Binding to this site on a Streptococcus TIGR04540 family protein posed a problem of mixed chemistry. Its helices and loops placed acidic and basic side chains among aromatic and small aliphatic ones, so a binder had to cover nonpolar surface without stranding charged groups.

Target sequence: MSSIFDKYEYVAYPATVLTLTSELRVIIDDYREGKLDNREIEEIILFYANNNKEKLFDEDELNITVQRKLGKQRLNVLRNILKNNQK

Starting binder, a 126-residue nanobody: DVQLVESGGGLVQAGGSLRVSCAASGRTSSIYSTGWFRQAPGKEREFVAAIRWIDGFTYYADSVKGRFTISRDSAKNTVYLQMNSLKPEDTAVYYCAANPGPYRLSKPDLDDGIYWGQGTQVTVSS

Modelled complex:
């Protein structure tokens, strides 16, 4: 399997909104520290948007727990990635 | 700096069980995951198991899956490898490895700043 989750120790299917949010914090912090490149973080975020939709979104908006727990800077990173991949 | 000390190795009969431990000290807040590798004489070092510290996510080499269990005691900064149903081919020096980054230990890159212990011998007699 050539999934990004074969290369990195991130959880592909977090069980709850809280565990998804915790994973997003770790992933975005790793990206900001240069441990992930732009393509890699995009791939991971889009995977979550497609495969964890019910936890990441509440209808057409990001889940309020995700918004509150990420903080402004991480949330901006997440929103930019989702916007740039407008499908 | 992170220091790793393995313990618990020894001689055990085939079919038996053994638990090895890896105690971490120093700047342990920099540890992302801890894992075990092993090296038999004349063979390359191979990945055995790993556990991510923040939530306990685990993964294993196929050769030990179902027989070995990795776990941790976060209060003691210690990781354990419980080895059951041991076979003579499990004979090796078992090395603890601490990974400061999110890279999977099953895809080893020795230049990624991995911290290594000195190893503990496990010998499984037939």
């Amino acid at each position: 399997m050539s999934s990004i989750f074969d290369k990195y120790e991130y959880v592909a299917y977090p069980a709850t909104v809280l565990t998804l949010t915790s994973e997003l914090r770790v992933i975005i912090d790793d990206y900001r520290e240069g441990k992930l490149d732009n393509r890699e973080i995009e791939e991971i975020i889009l995977f979550y948007a497609n495969n964890n939709k019910e936890k990441l979104f509440d209808e057409d908006e990001l889940n309020i727990t995700v918004q509150r727990k990420l903080g402004k800077q991480r949330l901006n990173v997440l929103r930019n990635i989702l916007k740039n991949n407008q499908k | 700096d992170v220091q790793l000390v393995e313990s618990g190795g020894g001689l055990v009969q085939a079919g038996g069980s053994l638990r090895v431990s890896c105690a971490a000290s120093g700047r342990t807040s920099s540890i992302y995951s801890t894992g075990w590798f092993r090296q038999a004489p004349g063979k390359e070092r191979e990945f055995v198991a790993a556990i991510r510290w923040i939530d306990g996510f685990t993964y294993y080499a196929d050769s030990v899956k179902g027989r070995f269990t990795i776990s941790r005691d976060s209060a003691k900064n210690t990781v354990y490898l419980q080895m059951n149903s041991l076979k003579p081919e499990d004979t090796a020096v078992y090395y603890c490895a601490a990974n400061p980054g999110p890279y999977r230990l099953s895809k080893p890159d020795l230049d990624d700043g991995i911290y290594w212990g000195q190893g503990t011998q496990v010998t499984v007699s037939s």

All structures and outcomes here were computed, and none was tested experimentally. Residues were numbered sequentially along each chain, not by an antibody scheme. Every substitution was made in the binder, and each variant was built from and compared with the reference, the best design up to that point. The starting design had no reliably predicted binding pose.

## Variant 1: positions 57 and 104

Tyrosine in place of Phe57 (CDR2), with glutamine in place of Arg104 (CDR3), was computed to be unfavorable. The pair added a hydroxyl and removed a positive charge, but neither design had a dependable pose from which to read a cause. The starting design remained the reference.

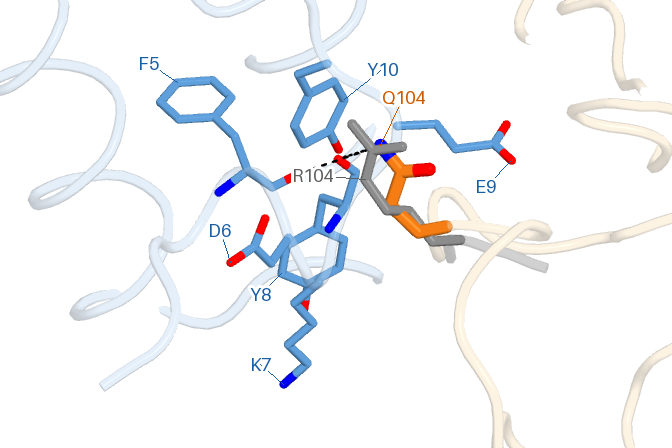
Glutamine in place of Arg104 near target residues Phe5 to Tyr10, with the old side chain gray, the new one orange and the target blue. Here and below, any dashes link polar atoms that lie close in one sampled model; the description keeps to bonds found in a majority of the models.

## Variant 2: position 99

With aspartate in place of Asn99 in CDR3, predicted binding was reduced. The substitution added negative charge with little change in shape. The complex remained poorly defined, leaving no contacts to explain the result.

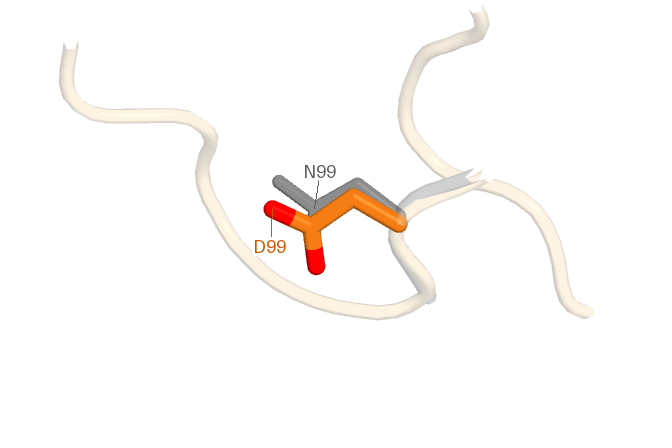
Aspartate in place of Asn99, with no target residue close enough to be drawn.

## Variant 3: position 105

Tryptophan in place of Leu105 in CDR3 was expected to enhance affinity greatly. A well-defined pose appeared, in which Trp105 packed against target Glu9 and hydrogen-bonded to it through the backbone. Since a backbone bond does not require tryptophan, the broad indole ring may have helped by settling the loop into a suitable conformation. This variant became the reference.

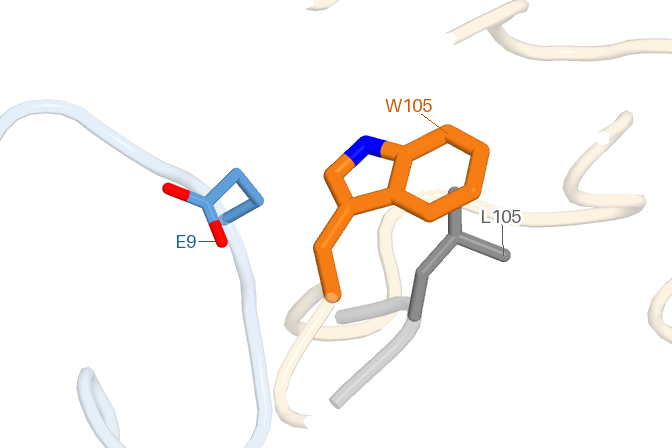
Tryptophan in place of Leu105, beside target Glu9.

## Variant 4: position 103

Glutamate in place of Tyr103 in CDR3 was predicted to be strongly deleterious. The tyrosine had rested against target Tyr8, whereas the variant could not be placed reliably. A carboxylate was probably a poor replacement for that aromatic contact, particularly near the acidic target Glu9.

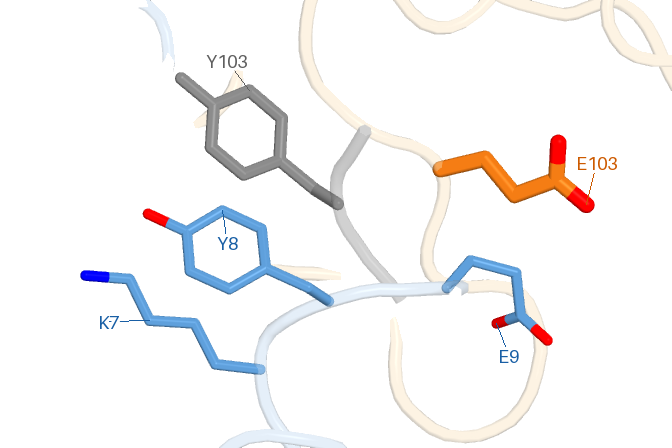
Glutamate in place of Tyr103, with target Lys7, Tyr8 and Glu9.

## Variant 5: positions 54, 57 and 100

Predicted binding was improved by tyrosine in place of Ile54, arginine in place of Phe57 and threonine in place of Pro100. In CDR2, Tyr54 kept the isoleucine's contact with target Val26 and added packing and a hydrogen bond with target Asp29. Arg57 lay against target Val11, as the phenylalanine had. In CDR3, Thr100 grazed target Lys35, where the proline had made no steady contact. The gain could not be assigned to any one substitution, and all three were carried forward.

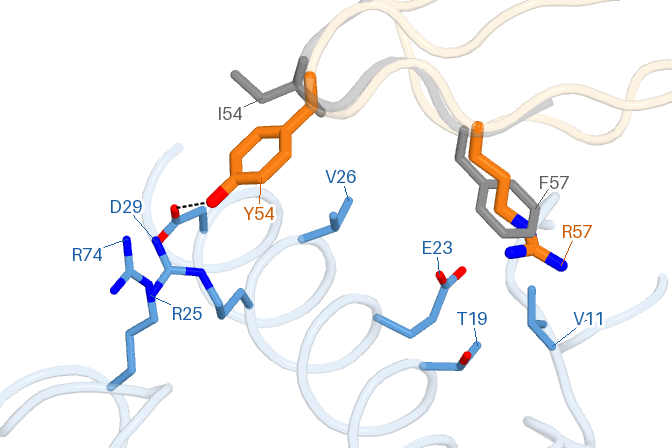
Tyrosine in place of Ile54 and arginine in place of Phe57, with target residues including Val11, Glu23, Val26 and Asp29.

## Variant 6: positions 32 and 104

Leucine in place of Tyr32 (CDR1), with serine in place of Arg104, was far inferior by the score, and the pose became uncertain. Tyr32 had hydrogen-bonded to target Asp30 and packed against target Asp30 and Lys35. Arg104 had formed a salt bridge with target Glu9, a hydrogen bond to the backbone of target Phe5 and a main-chain pairing with target Lys7, while lying along target Asp6, Tyr8 and Glu9. Leucine lacked the hydroxyl and serine the reach and charge, so either could have been responsible.

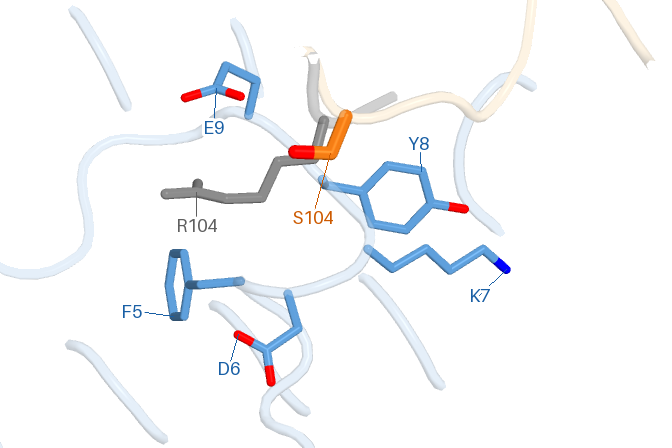
Serine in place of Arg104, with target residues Phe5 to Glu9.

## Variant 7: position 102

Asparagine in place of Pro102 in CDR3 was expected to reduce affinity sharply. The proline had nestled against target Tyr8, Tyr10 and Lys35, and its backbone had hydrogen-bonded to that of target Glu9. With asparagine, no dependable pose remained. The rigid, nonpolar ring probably both fitted the aromatic patch and held the backbone ready for pairing.

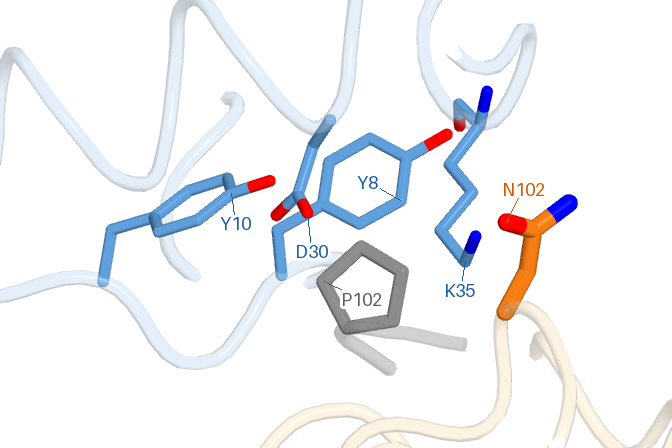
Asparagine in place of Pro102, with target Tyr8, Tyr10, Asp30 and Lys35.

## Variant 8: position 57

Lysine in place of Arg57 was computed to be highly unfavorable, although it preserved both the charge and the packing on target Val11. Elsewhere, binder Arg104 lost contact with target Tyr8. These modest changes did not explain so large a penalty, but positive charge alone appeared insufficient here.

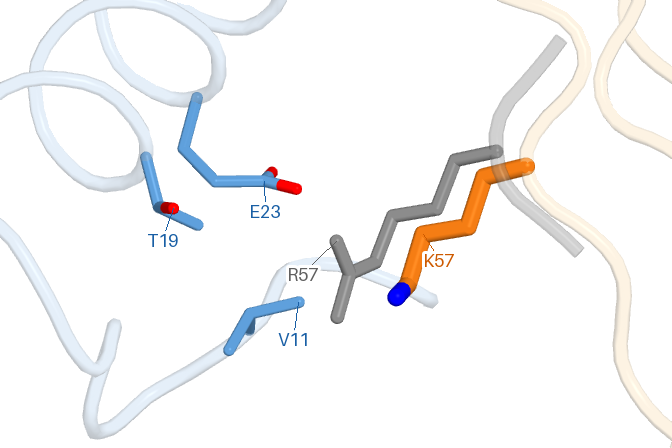
Lysine in place of Arg57, with target Val11, Thr19 and Glu23.

## Variant 9: position 55

Predicted binding was greatly reduced by valine in place of Asp55 in CDR2. The aspartate had only brushed target Val26, yet the variant lost its defined pose. That slight contact could not account for the effect; the branched valine may instead have disturbed the loop's conformation.

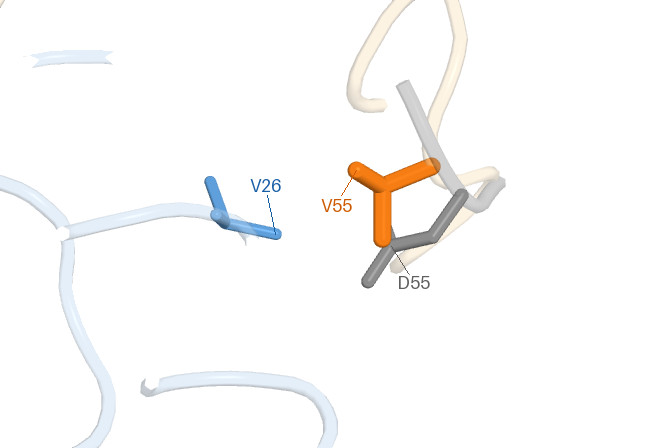
Valine in place of Asp55, near target Val26.

## Variant 10: positions 55, 102 and 105

Valine in place of Asp55, leucine in place of Pro102 and lysine in place of Trp105 were together predicted to be severely deleterious. The proline's packing and the backbone bonds from Pro102 and Trp105 to target Glu9 gave way to an uncertain pose. Val55 had already had this effect alone, so little could be concluded about the other two substitutions.

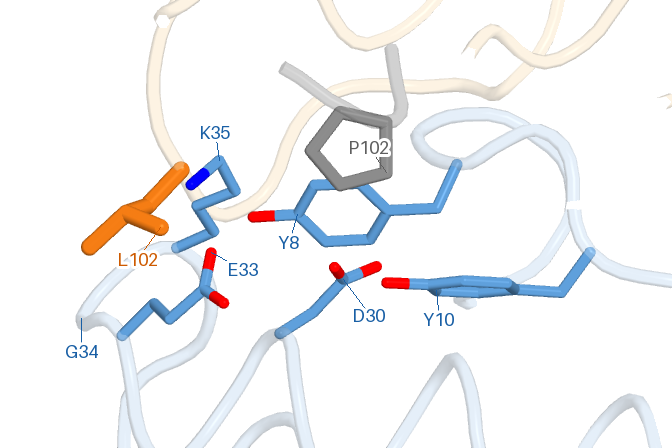
Leucine in place of Pro102, with target residues including Tyr8, Tyr10 and Lys35.

## Variant 11: positions 53 and 114

Arginine in place of Trp53 (CDR2), with leucine in place of Ile114 (CDR3), was superior by the score. Neither position touched the target consistently before or after, so direct contacts offered no explanation. An effect on loop shape, or added positive charge near an acidic surface, was possible. Both substitutions entered the reference.

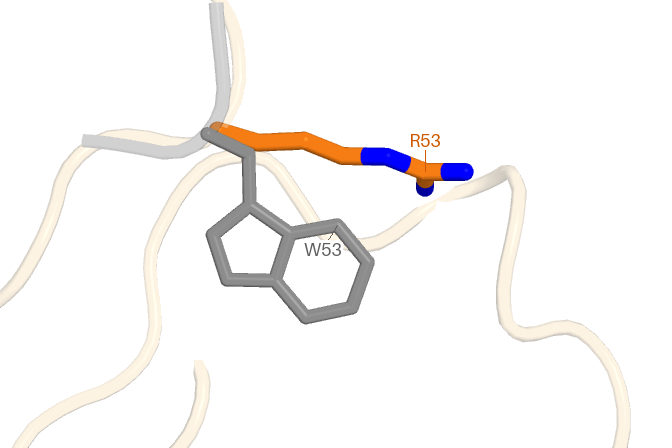
Arginine in place of Trp53, with no target residue close enough to be drawn.

## Variant 12: positions 54, 102 and 104

The combination of phenylalanine in place of Tyr54, leucine in place of Pro102 and glycine in place of Arg104 was expected to reduce affinity markedly. It removed the hydroxyl available to target Asp29, the ring against target Tyr8 and Tyr10, and the side chain that paired with target Glu9. No reliable pose survived, plausibly because CDR3 had lost both rigidity and charge, though the effects were not separated.

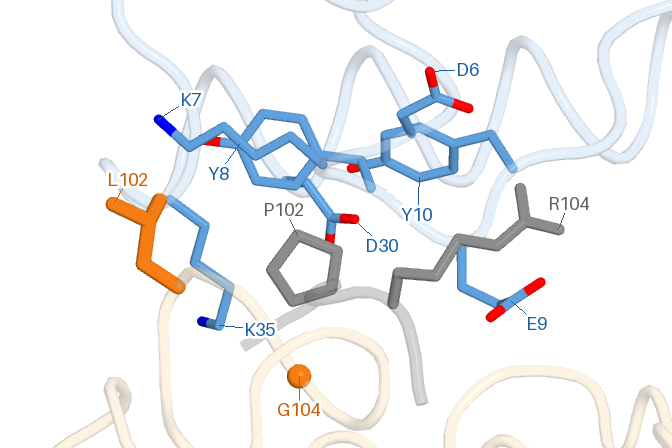
Leucine in place of Pro102 and glycine in place of Arg104, with target residues including Asp6 to Tyr10 and Lys35.

## Variant 13: positions 102, 104 and 107

Lysine in place of Pro102, leucine in place of Arg104 and histidine in place of Lys107, all in CDR3, were computed to be very unfavorable. The binder's placement became uncertain. Lys107 had only skimmed target Asp6, so the likelier causes were the loss of the proline's fit and leucine's inability to form a salt bridge with target Glu9.

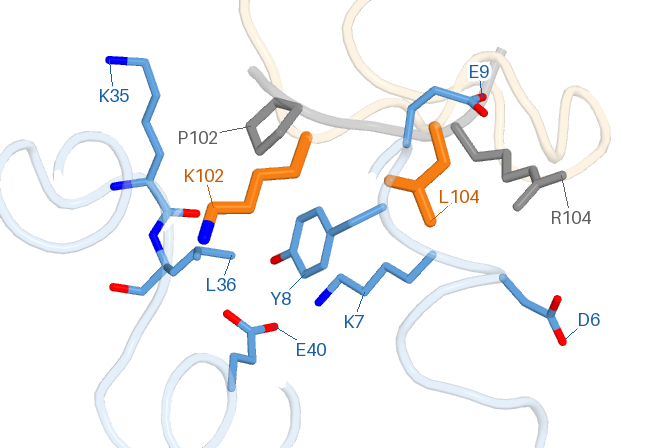
Lysine in place of Pro102 and leucine in place of Arg104, with target residues including Asp6 to Glu9 and Lys35.

## Variant 14: positions 52 and 102

With tyrosine in place of Arg52 (CDR2) and isoleucine in place of Pro102, predicted binding was much reduced and the pose was no longer dependable. Arg52 had formed a salt bridge with target Glu23 and packed on target Val26. Tyrosine could not supply that charge, and isoleucine, although nonpolar, lacked the proline's backbone constraint. Either change might have sufficed.

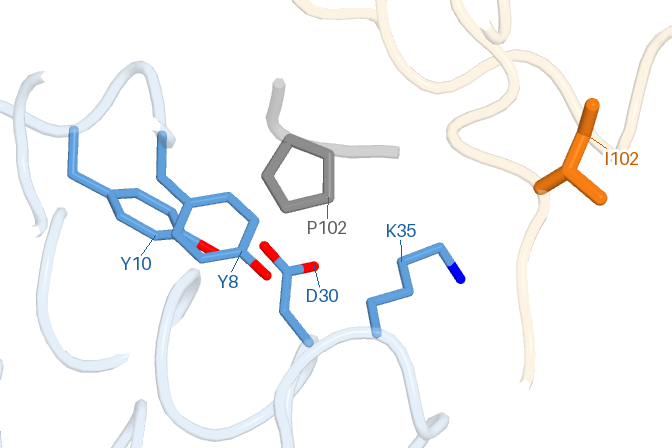
Isoleucine in place of Pro102, with target Tyr8, Tyr10, Asp30 and Lys35.

## Variant 15: positions 54, 57 and 103

Serine in place of Tyr54, phenylalanine in place of Arg57 and arginine in place of Tyr103 gave a variant that was inferior by the score. Ser54 lost the contacts with target Asp29 and scarcely reached target Val26, while Phe57 still packed on target Val11. Arg103 kept contact with target Tyr8 but also lay against target Lys7, bringing like charges together. That repulsion may have contributed, but it was not tested alone.

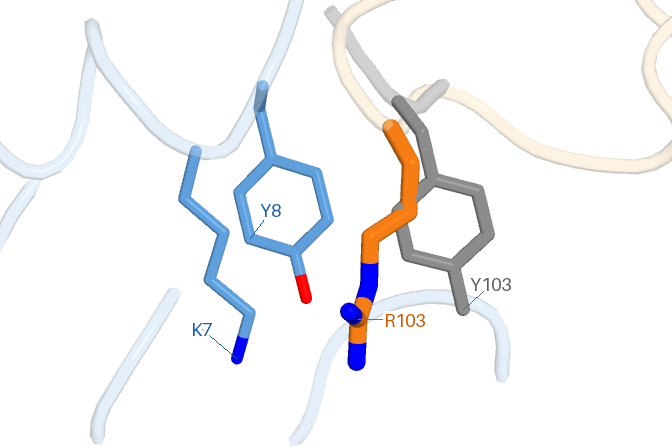
Arginine in place of Tyr103, with target Lys7 and Tyr8.

## Variant 16: positions 101 and 107

Proline in place of Gly101 and aspartate in place of Lys107, both in CDR3, were predicted to be highly deleterious, and left no well-defined pose. The original residues had only grazed target Lys35 and Asp6, respectively. Proline may have forbidden a backbone conformation open to glycine, or the new aspartate may have been repelled by target Asp6.

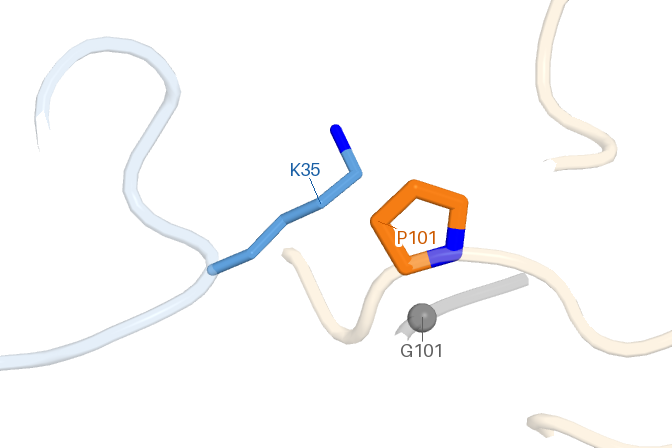
Proline in place of Gly101, near target Lys35.

## Variant 17: position 52

Tyrosine in place of Arg52, this time alone, was expected to reduce affinity substantially. The salt bridge with target Glu23 and the packing on target Val26 disappeared along with the reliable pose, suggesting a need for a long cationic side chain. This substitution was thus enough to account for variant 14, leaving the cost of Ile102 unknown.

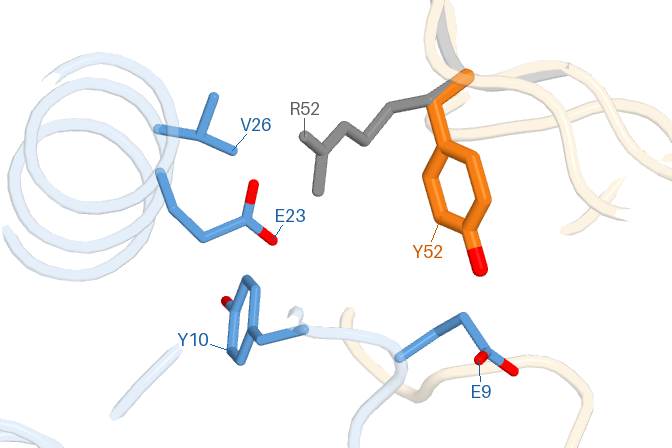
Tyrosine in place of Arg52, with target Glu9, Tyr10, Glu23 and Val26.

## Variant 18: position 54

With alanine in place of Tyr54, predicted binding was essentially unchanged. Alanine gave up the packing on target Val26 and Asp29 and the hydrogen bond to the latter, while binder Asp55 came to pack on target Val26, perhaps compensating. The tyrosine's contacts therefore appeared dispensable, which made position 54 a less likely source of the penalties in variants 12 and 15. The reference kept Tyr54.

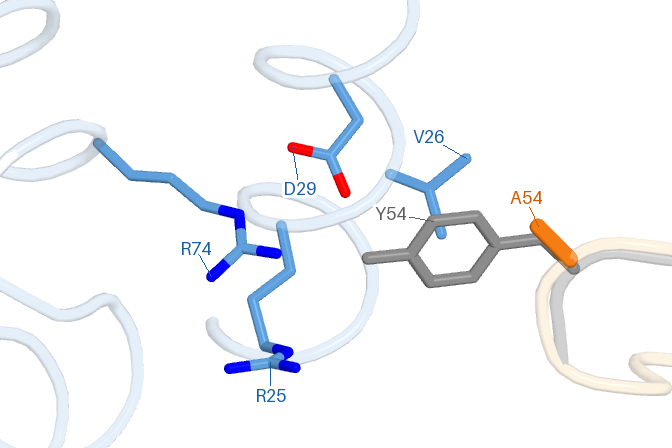
Alanine in place of Tyr54, with target Arg25, Val26, Asp29 and Arg74.

## Variant 19: position 102

Arginine in place of Pro102 was computed to be strongly unfavorable. The packing on target Tyr8, Tyr10 and Lys35 and the backbone pairing with target Glu9 were replaced by an uncertain pose. As with asparagine, loss of the compact, rigid ring was the likely cause, possibly compounded by a positive charge near target Lys35.

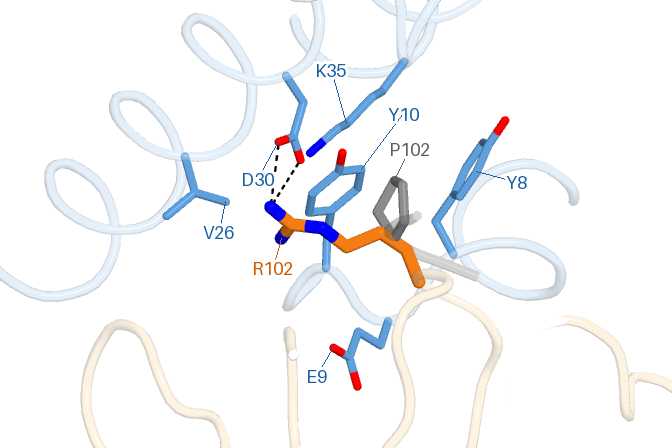
Arginine in place of Pro102, with target residues including Tyr8, Glu9, Tyr10 and Lys35.

## Final design and requirements of the site

Variant 11 was the best design overall, far superior to the start by the score and with a confidently predicted interface. It carried Arg53, Tyr54, Arg57, Thr100, Trp105 and Leu114.

Final sequence: DVQLVESGGGLVQAGGSLRVSCAASGRTSSIYSTGWFRQAPGKEREFVAAIRRYDGRTYYADSVKGRFTISRDSAKNTVYLQMNSLKPEDTAVYYCAANTGPYRWSKPDLDDGLYWGQGTQVTVSS

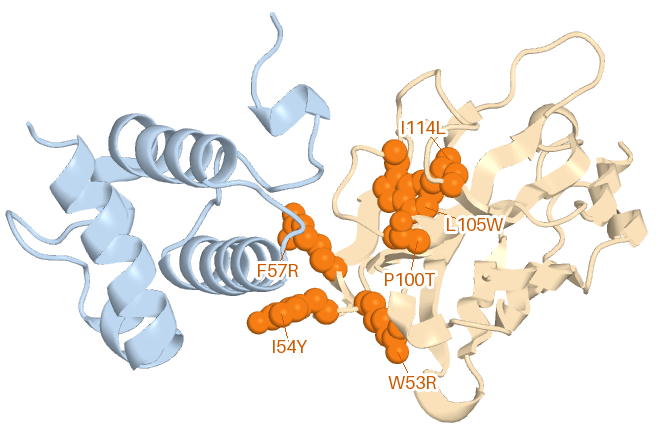
The final complex, with the target pale blue, the binder pale orange and the side chains that differ from the start as orange spheres.

The predictions favored a CDR3 laid along target residues Phe5 to Tyr10. This called for a rigid proline at binder position 102, an aromatic ring at 103 against target Tyr8, and tryptophan at 105, whose introduction first gave a defined pose. Arg104 supplied a salt bridge to target Glu9 and backbone hydrogen bonds. Every variant lacking it fared worse, although it was never replaced alone.

Outside CDR3, the predictions favored arginine at binder position 52 to pair with target Glu23, and arginine over lysine at 57, against target Val11. Binder Tyr32 hydrogen-bonded to target Asp30 and binder Tyr59 packed on target Glu9, but neither was tested individually. Position 54 tolerated alanine despite the tyrosine's contacts, whereas Asp55 was preferred to valine despite lying near the like-charged target Glu23.

The substitutions most clearly disfavored were asparagine or arginine at 102, glutamate at 103, tyrosine at 52, valine at 55 and lysine at 57. On the weaker evidence of combined substitutions, the predictions also argued against restricting the backbone at Gly101 and against placing like charges beside target Asp6 or Lys7.